The nanobody in this example covered a patch of a bacterial DUF4143 domain-containing protein where several β-strands and their loops lay beside the C-terminal helix. Every structure and outcome described here was predicted by computation, and none was measured.

The target sequence was: MGHGILKALQPHLKPGASWEDFCLAQILSICGNRDAYFWGTHSGAELDLLLSHNGRRLGVEFKFTDRPATTKSMRVVQQDLMLDHLYVVHPGEHTFALDTAITAVTLQQLTAILLATN

The starting nanobody was: QVQLVESGGGLVQAGGSLKVSCAASGRTSSILAMAWFRQAPGKEREFVSGIINPDATYYADSVKGRFTISRDNTKNTVSLQMDSLKPEDTAVYYCAAAPELSDGIYRESEFAYWGQGTQVTVSS

Predicted starting complex, target first:
């Protein structure tokens, strides 16, 4: 059986919540949770968060490293889900391009991007 | 390894419009953000508008509602449409590109690549 898309990622106010839970809560506070999903396949390709924001299909991965790098899985996910952009959220201090349409991003910069006027 | 070339500057009457463009070439896939800065005579260079890939846009307060930044992905070109121009908009306009940004800082020191600038003159 294949993986389903689940709308189960609700933020919780818990002391000591993981860094990823905190980041997810902040993103959902901006984008809402109705169009937010986890995605995965039996073959092991996964995306931590798939969402729609201002008419764009966005993917979000969380990596607890200050030097994230692109992976083969990210490129597969990007193509298979037809993402407009993939954000790799990391706890470092800098936002930078990883590849075409893949950005390593701090949480603060991602929230600013999601709130930006177009 | 990234080159930026501005075009479209010129002389225009107050209240008029002008579009400046910036074409990027070289290792453009490494660019996170592109921006316009301007420097009026006797003043420091100041941020005007920027775009962070793919489409997040930012404007200095002095130009909000009058200037529009846009990007043409097919040409690696960023353009600034300037409407309702005022004499105080007279400046050399520079295109700049950044491979990375620090949080909360859109200062010129964050931008590694710069064009030569294009003159915009708004007569009263």
């Amino acid at each position: 059986m294949g993986h389903g898309i689940l709308k189960a990622l609700q933020p919780h106010l818990k002391p000591g919540a993981s860094w990823e839970d905190f980041c997810l809560a902040q993103i959902l506070s901006i984008c809402g949770n109705r169009d937010a999903y986890f995605w995965g396949t039996h073959s092991g390709a996964e995306l931590d968060l798939l969402l729609s924001h201002n008419g764009r299909r966005l993917g979000v991965e969380f990596k607890f490293t200050d030097r994230p790098a692109t992976t083969k899985s990210m490129r597969v996910v990007q193509q298979d889900l037809m993402l407009d952009h993939l954000y790799v959220v990391h706890p470092g201090e800098h936002t930078f391009a990883l590849d075409t349409a893949i950005t390593a991003v701090t949480l603060q910069q991602l929230t600013a991007i999601l709130l930006a006027t177009n | 390894q990234v080159q930026l070339v501005e075009s479209g500057g010129g002389l225009v009457q107050a209240g008029g419009s002008l579009k400046v463009s910036c074409a990027a070439s070289g290792r453009t896939s490494s660019i996170l953000a592109m921006a316009w800065f301007r420097q009026a005579p006797g003043k420091e260079r100041e941020f005007v508008s920027g775009i962070i890939n793919p489409d997040a846009t930012y404007y200095a307060d002095s130009v909000k509602g009058r200037f529009t930044i846009s990007r043409d992905n097919t040409k690696n070109t960023v353009s600034l449409q300037m409407d309702s121009l005022k004499p105080e908009d007279t400046a050399v306009y520079y295109c700049a590109a950044a491979p990375e940004l620090s949080d909360g800082i859109y200062r010129e020191s964050e931008f590694a690549y710069w064009g030569q600038g294009t003159q915009v003159t708004v007569s009263s």

Residues were numbered sequentially along each chain, without an antibody numbering scheme. At the outset, the binder's CDR1 lay against target T95 and F96, CDR2 reached from target R56 and H85 to the helix around I113, and CDR3 ran from target H94 to Q109. Each design was compared with the parent sequence, meaning the best one found up to that point.

Introduced into the parent sequence, I52F and E100D produced a large loss in predicted binding. Binder I52 in CDR2 had rested on target I113, and E100 in CDR3 on target H94 and F96. The design could not be placed reliably on the target, so neither the bulkier ring nor the shorter acid could be singled out.

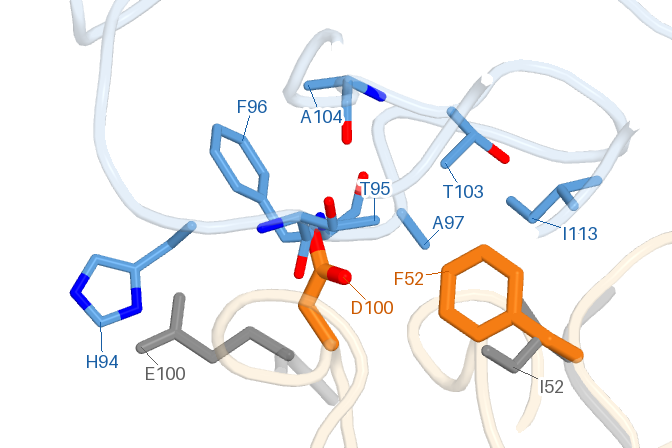
I52F and E100D are laid onto the earlier pose near target H94, F96 and I113, with old side chains gray, new ones orange and target residues blue. Throughout, dashed lines are the polar contacts of just the one model drawn; only those that persist from model to model count as bonds in the text.

Predicted affinity following D55H, T57S and L101E fell sharply. Binder D55 had formed a salt bridge with target R56, T57 a hydrogen bond to the backbone of target T117, and L101 a backbone pairing with target T95. No dependable complex emerged. Losing the charge opposite R56 was one plausible cause, though the swaps were not separated.

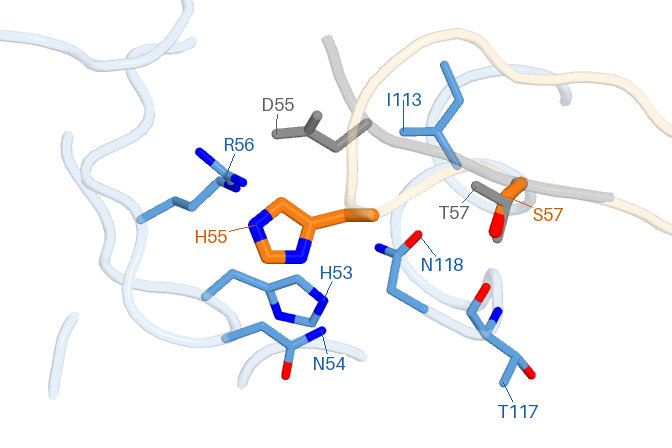
D55H and T57S are laid onto the earlier pose near target H53, R56 and T117.

In the L32F, I52K and E100W design, modelled recognition of the target was far poorer than in the parent. Binder L32 in CDR1 had nestled against target T95 and F96. The swaps brought larger rings to that region and a charge opposite the nonpolar target I113, either of which might have left the binding mode as uncertain as it was.

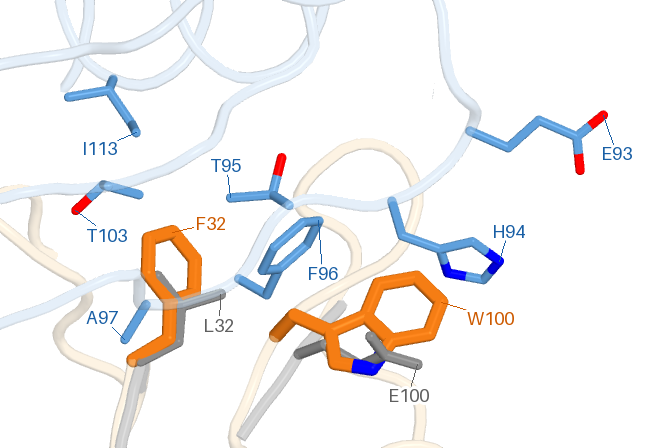
L32F and E100W are laid onto the earlier pose near target H94, T95 and F96.

The next design combined I52V, T57V and Y58W in CDR2, and predicted affinity worsened greatly. The swaps shortened the side chain touching target I113, removed the hydroxyl that bonded to target T117, and enlarged the ring lying on target A116. Without a trustworthy pose, their effects could not be told apart.

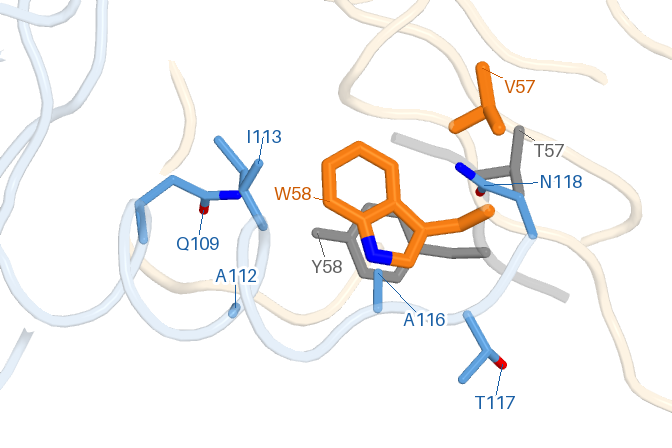
T57V and Y58W are shown with target A112, I113, A116 and T117.

By the model's reckoning, the P54G, T57P and S102G design was a weaker binder than the parent. Binder P54 had leaned on target H85, and S102 in CDR3 had hydrogen-bonded to target H94. Moving prolines and adding glycines could have reshaped both loops, besides removing hydroxyls, but the new contacts were unresolved.

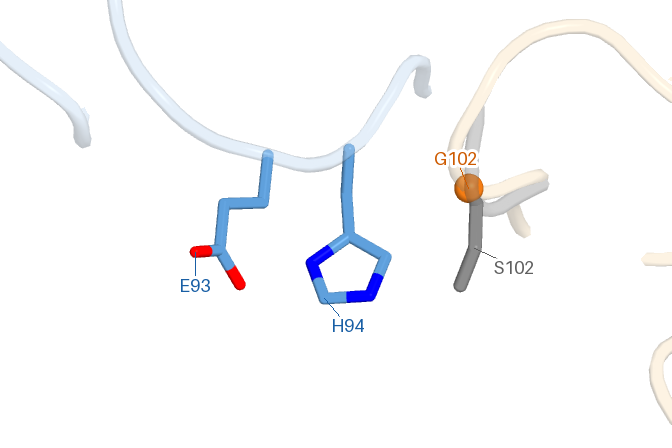
S102G is shown with target E93 and H94.

Made alone in the parent sequence, S102N produced a loss in predicted binding. Asparagine can form hydrogen bonds, yet no convincing arrangement replaced the serine's bond to target H94. The site seemed to need a small side chain as well as a polar one.

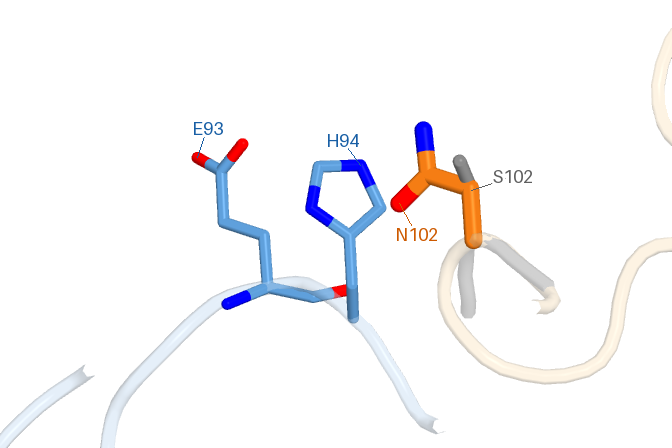
S102N is shown with target E93 and H94.

Following S102P, computed affinity dropped steeply, and the binder's position was again uncertain. Proline lacks both the hydroxyl and the backbone NH, and it restricts the loop. The results at this position suggested that serine suited the turn beside target H94 in both size and chemistry.

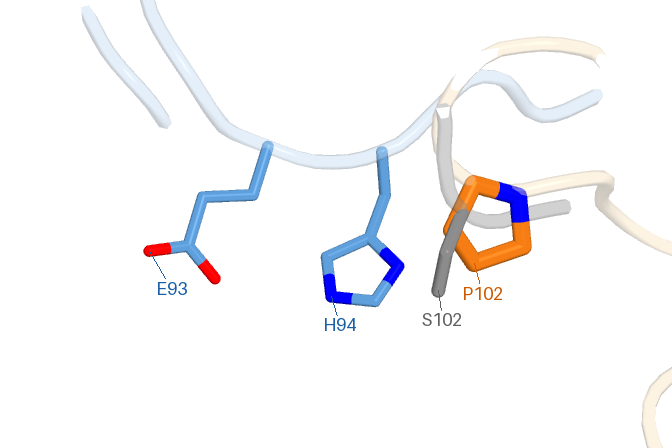
S102P is shown with target E93 and H94.

In the E100Q design, predicted recognition of the target was better than in the parent. Binder Q100 stayed against target H94 but drew away from F96, and the hydrogen bonds from binder T57 to target T117 and from binder S102 to target H94 disappeared. These contacts did not explain the gain. Possibly a neutral side chain of the same length sat more comfortably near the acidic target E93. E100Q was carried forward.

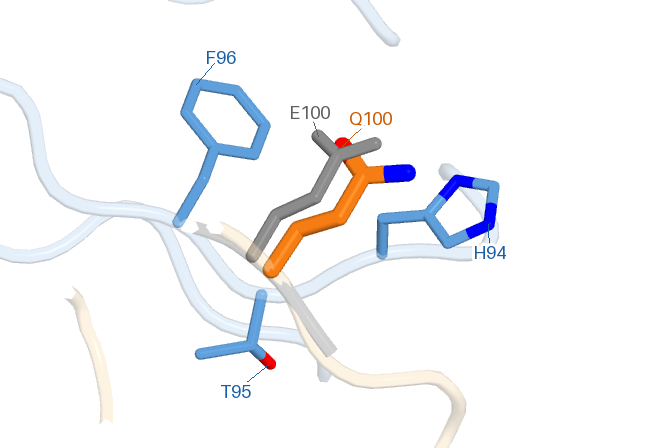
E100Q is shown with target H94, T95 and F96.

Next came L32T, I52M and L101I, with which predicted affinity worsened greatly. The swaps put a smaller, polar residue against target F96, a flexible one against I113, and a β-branched one at the backbone pairing with T95. The model settled on no clear complex, and the cause remained open.

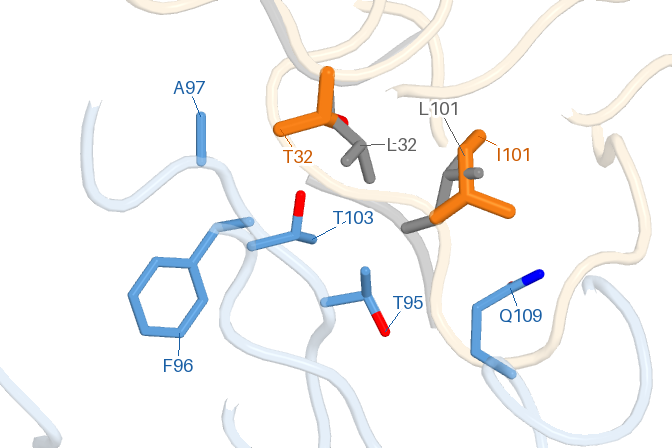
L32T and L101I are laid onto the earlier pose near target T95, F96 and Q109.

The model judged the L32E design a much weaker binder than the parent and could not position it with confidence. The leucine had covered target T95 and F96. A carboxylate there would probably have had to shed water against a largely nonpolar surface, with no positive partner to compensate.

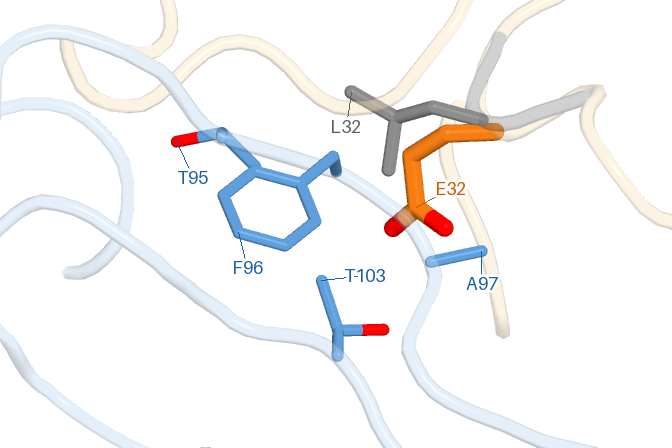
L32E is laid onto the earlier pose near target T95, F96 and A97.

Introduced into the parent sequence, Y58F produced a gain in predicted binding. In the parent, binder Y58 had hydrogen-bonded to the backbone of target A112 and I113 while resting on A112 and A116. Phenylalanine gave up the bonding but kept the packing, and binder S102 recovered its bond to target H94. The ring therefore appeared to be what mattered on this helix face. Y58F joined the parent sequence.

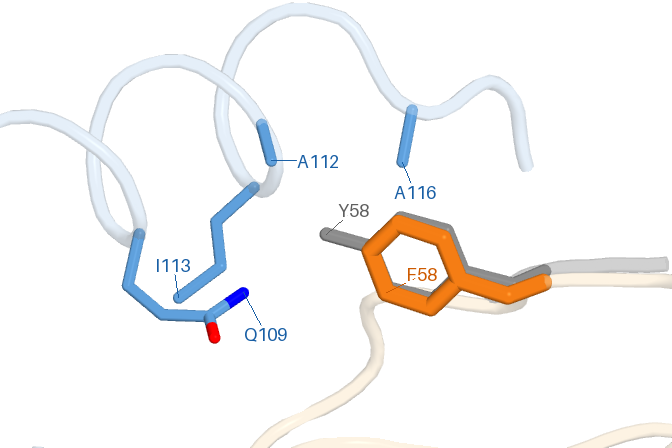
Y58F is shown with target A112, I113 and A116.

Predicted affinity following L101F decreased. Binder F101 preserved the leucine's backbone hydrogen bond to target T95, so the contacts offered no explanation. The rigid ring may simply have fitted less well between target T95 and Q109.

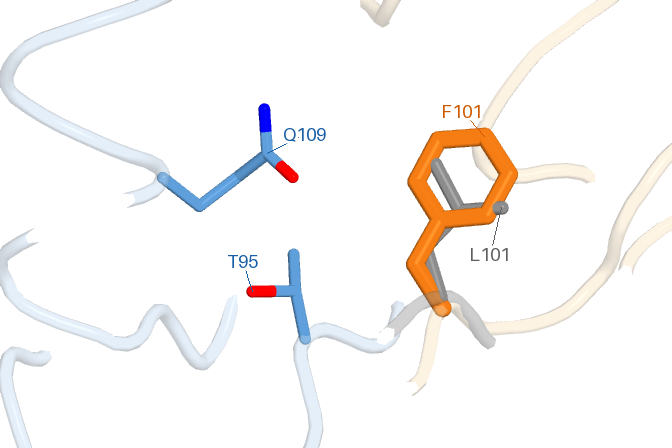
L101F is shown with target T95 and Q109.

In the S30G, I105L and Y106F design, modelled recognition improved over the parent. All of these binder positions were peripheral. Position 30 only grazed target A97 before and after, position 105 had no consistent partner, and position 106 lost a faint contact with target Q109. Binder I52 newly reached Q109, hinting at an indirect adjustment of the loops. The swaps were kept together.

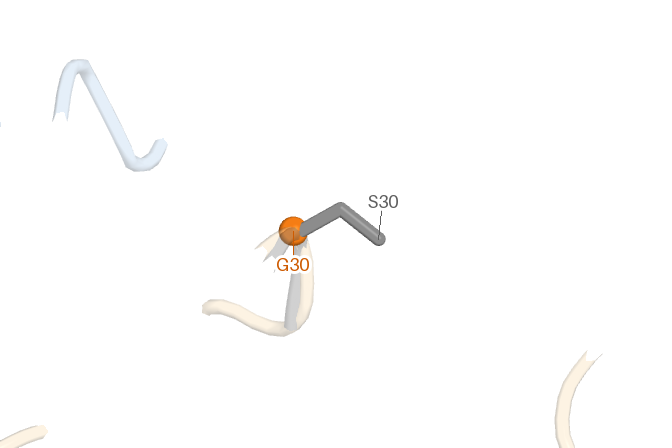
S30G is shown, with no target residue near enough to be drawn.

The following design carried L32I, A56Y and D103G, and predicted affinity improved. Binder I32 added target A97 to the contacts with T95 and F96. Where A56 had touched only target I113, the tyrosine hydrogen-bonded to target H53 and lay against H53, R56, I113 and A116. Binder G103 gave up the aspartate's hydrogen bond to target T106 and its packing with T106 and Q108, merely brushing Q109.

Elsewhere, the backbone of binder N53 bonded to target Y87, and binder T57 to target N118, while binder I52, F58 and Q100 parted from target Q109, A112 and F96, respectively. The tyrosine's filling of the space between strand and helix was an attractive explanation, but it was not tested alone. All three swaps were retained.

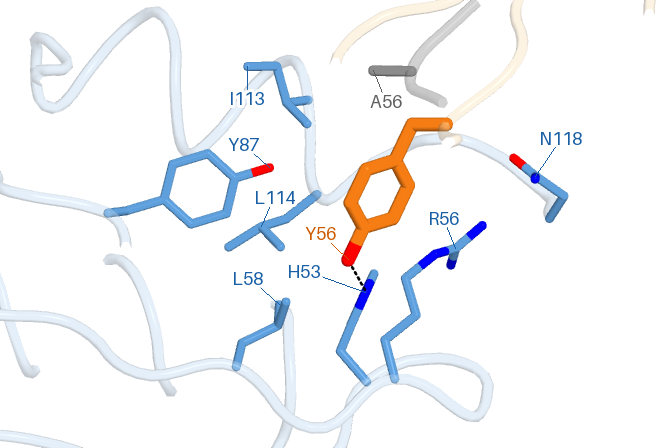
A56Y is shown with target H53, R56, L58, Y87 and I113.

By the model's reckoning, the N53L and P99S design was a stronger binder than the parent. Binder L53 kept the backbone bond to target Y87 and added nonpolar contact with target H85. Binder S99, like the proline, only skimmed target T95 to A97, while binder L101 settled against T95. Either the added packing or a freer CDR3 could have helped, and both swaps passed into the parent sequence.

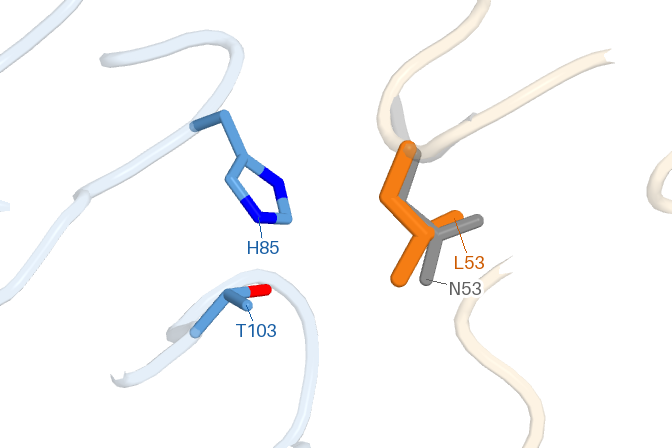
N53L is shown with target H85 and T103.

Introduced alone, L101I produced essentially no net change in predicted binding. Binder I101 maintained the backbone pairing with target T95 but exchanged packing on that residue for packing and a backbone hydrogen bond with target Q109. The trade appeared even, suggesting that this swap had not by itself caused the earlier loss with L32T and I52M. Leucine stayed.

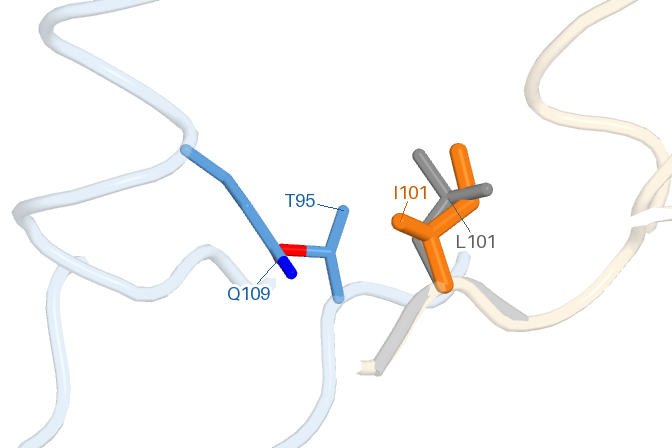
L101I is shown with target T95 and Q109.

Computed affinity following Y56D fell sharply. The swap removed the binder ring that had spanned target H53, R56, I113 and A116, and no reliable pose remained. Since alanine had been tolerated here, lost bulk was probably only part of the cause. A charge beside target I113 and next to binder D55 likely cost more than target R56 could repay.

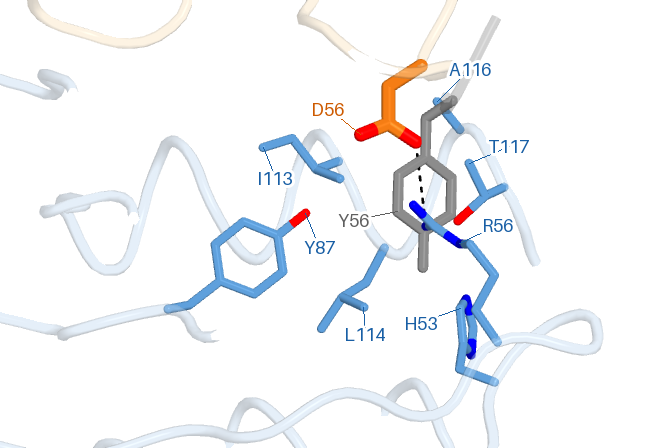
Y56D is shown with target H53, R56, I113 and A116.

The best design overall was the one completed by N53L and P99S, which also carried S30G, L32I, A56Y, Y58F, E100Q, D103G, I105L and Y106F. It was predicted to bind far better than the starting nanobody, with a confidently modelled interface.

Its sequence was: QVQLVESGGGLVQAGGSLKVSCAASGRTSGIIAMAWFRQAPGKEREFVSGIILPDYTFYADSVKGRFTISRDNTKNTVSLQMDSLKPEDTAVYYCAAASQLSGGLFRESEFAYWGQGTQVTVSS

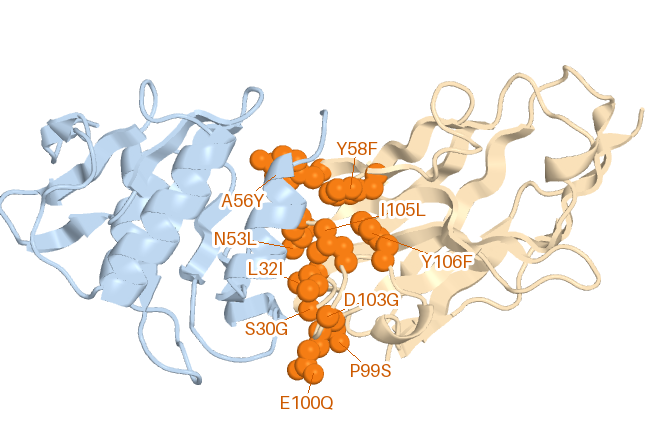
The final complex is shown with the target pale blue, the binder pale orange, and side chains that differ from the start as orange spheres.

The predictions favored nonpolar cover for the target helix around A112, I113 and A116, supplied by binder I52, F58 and L105, with Y56 reaching across to target H53. They favored aliphatic side chains at binder 32, against target T95 to A97, and at binder 53, beside target H85. Binder D55 opposite target R56 and T57 beside target N118 provided polar anchors, though neither was tested alone. Along target H94 and T95, the preference was for neutral glutamine at binder 100, leucine or isoleucine at 101, and serine at 102. The swaps to avoid, by these predictions, were acids at binder 32 or 56, phenylalanine at 101, and asparagine or proline at 102.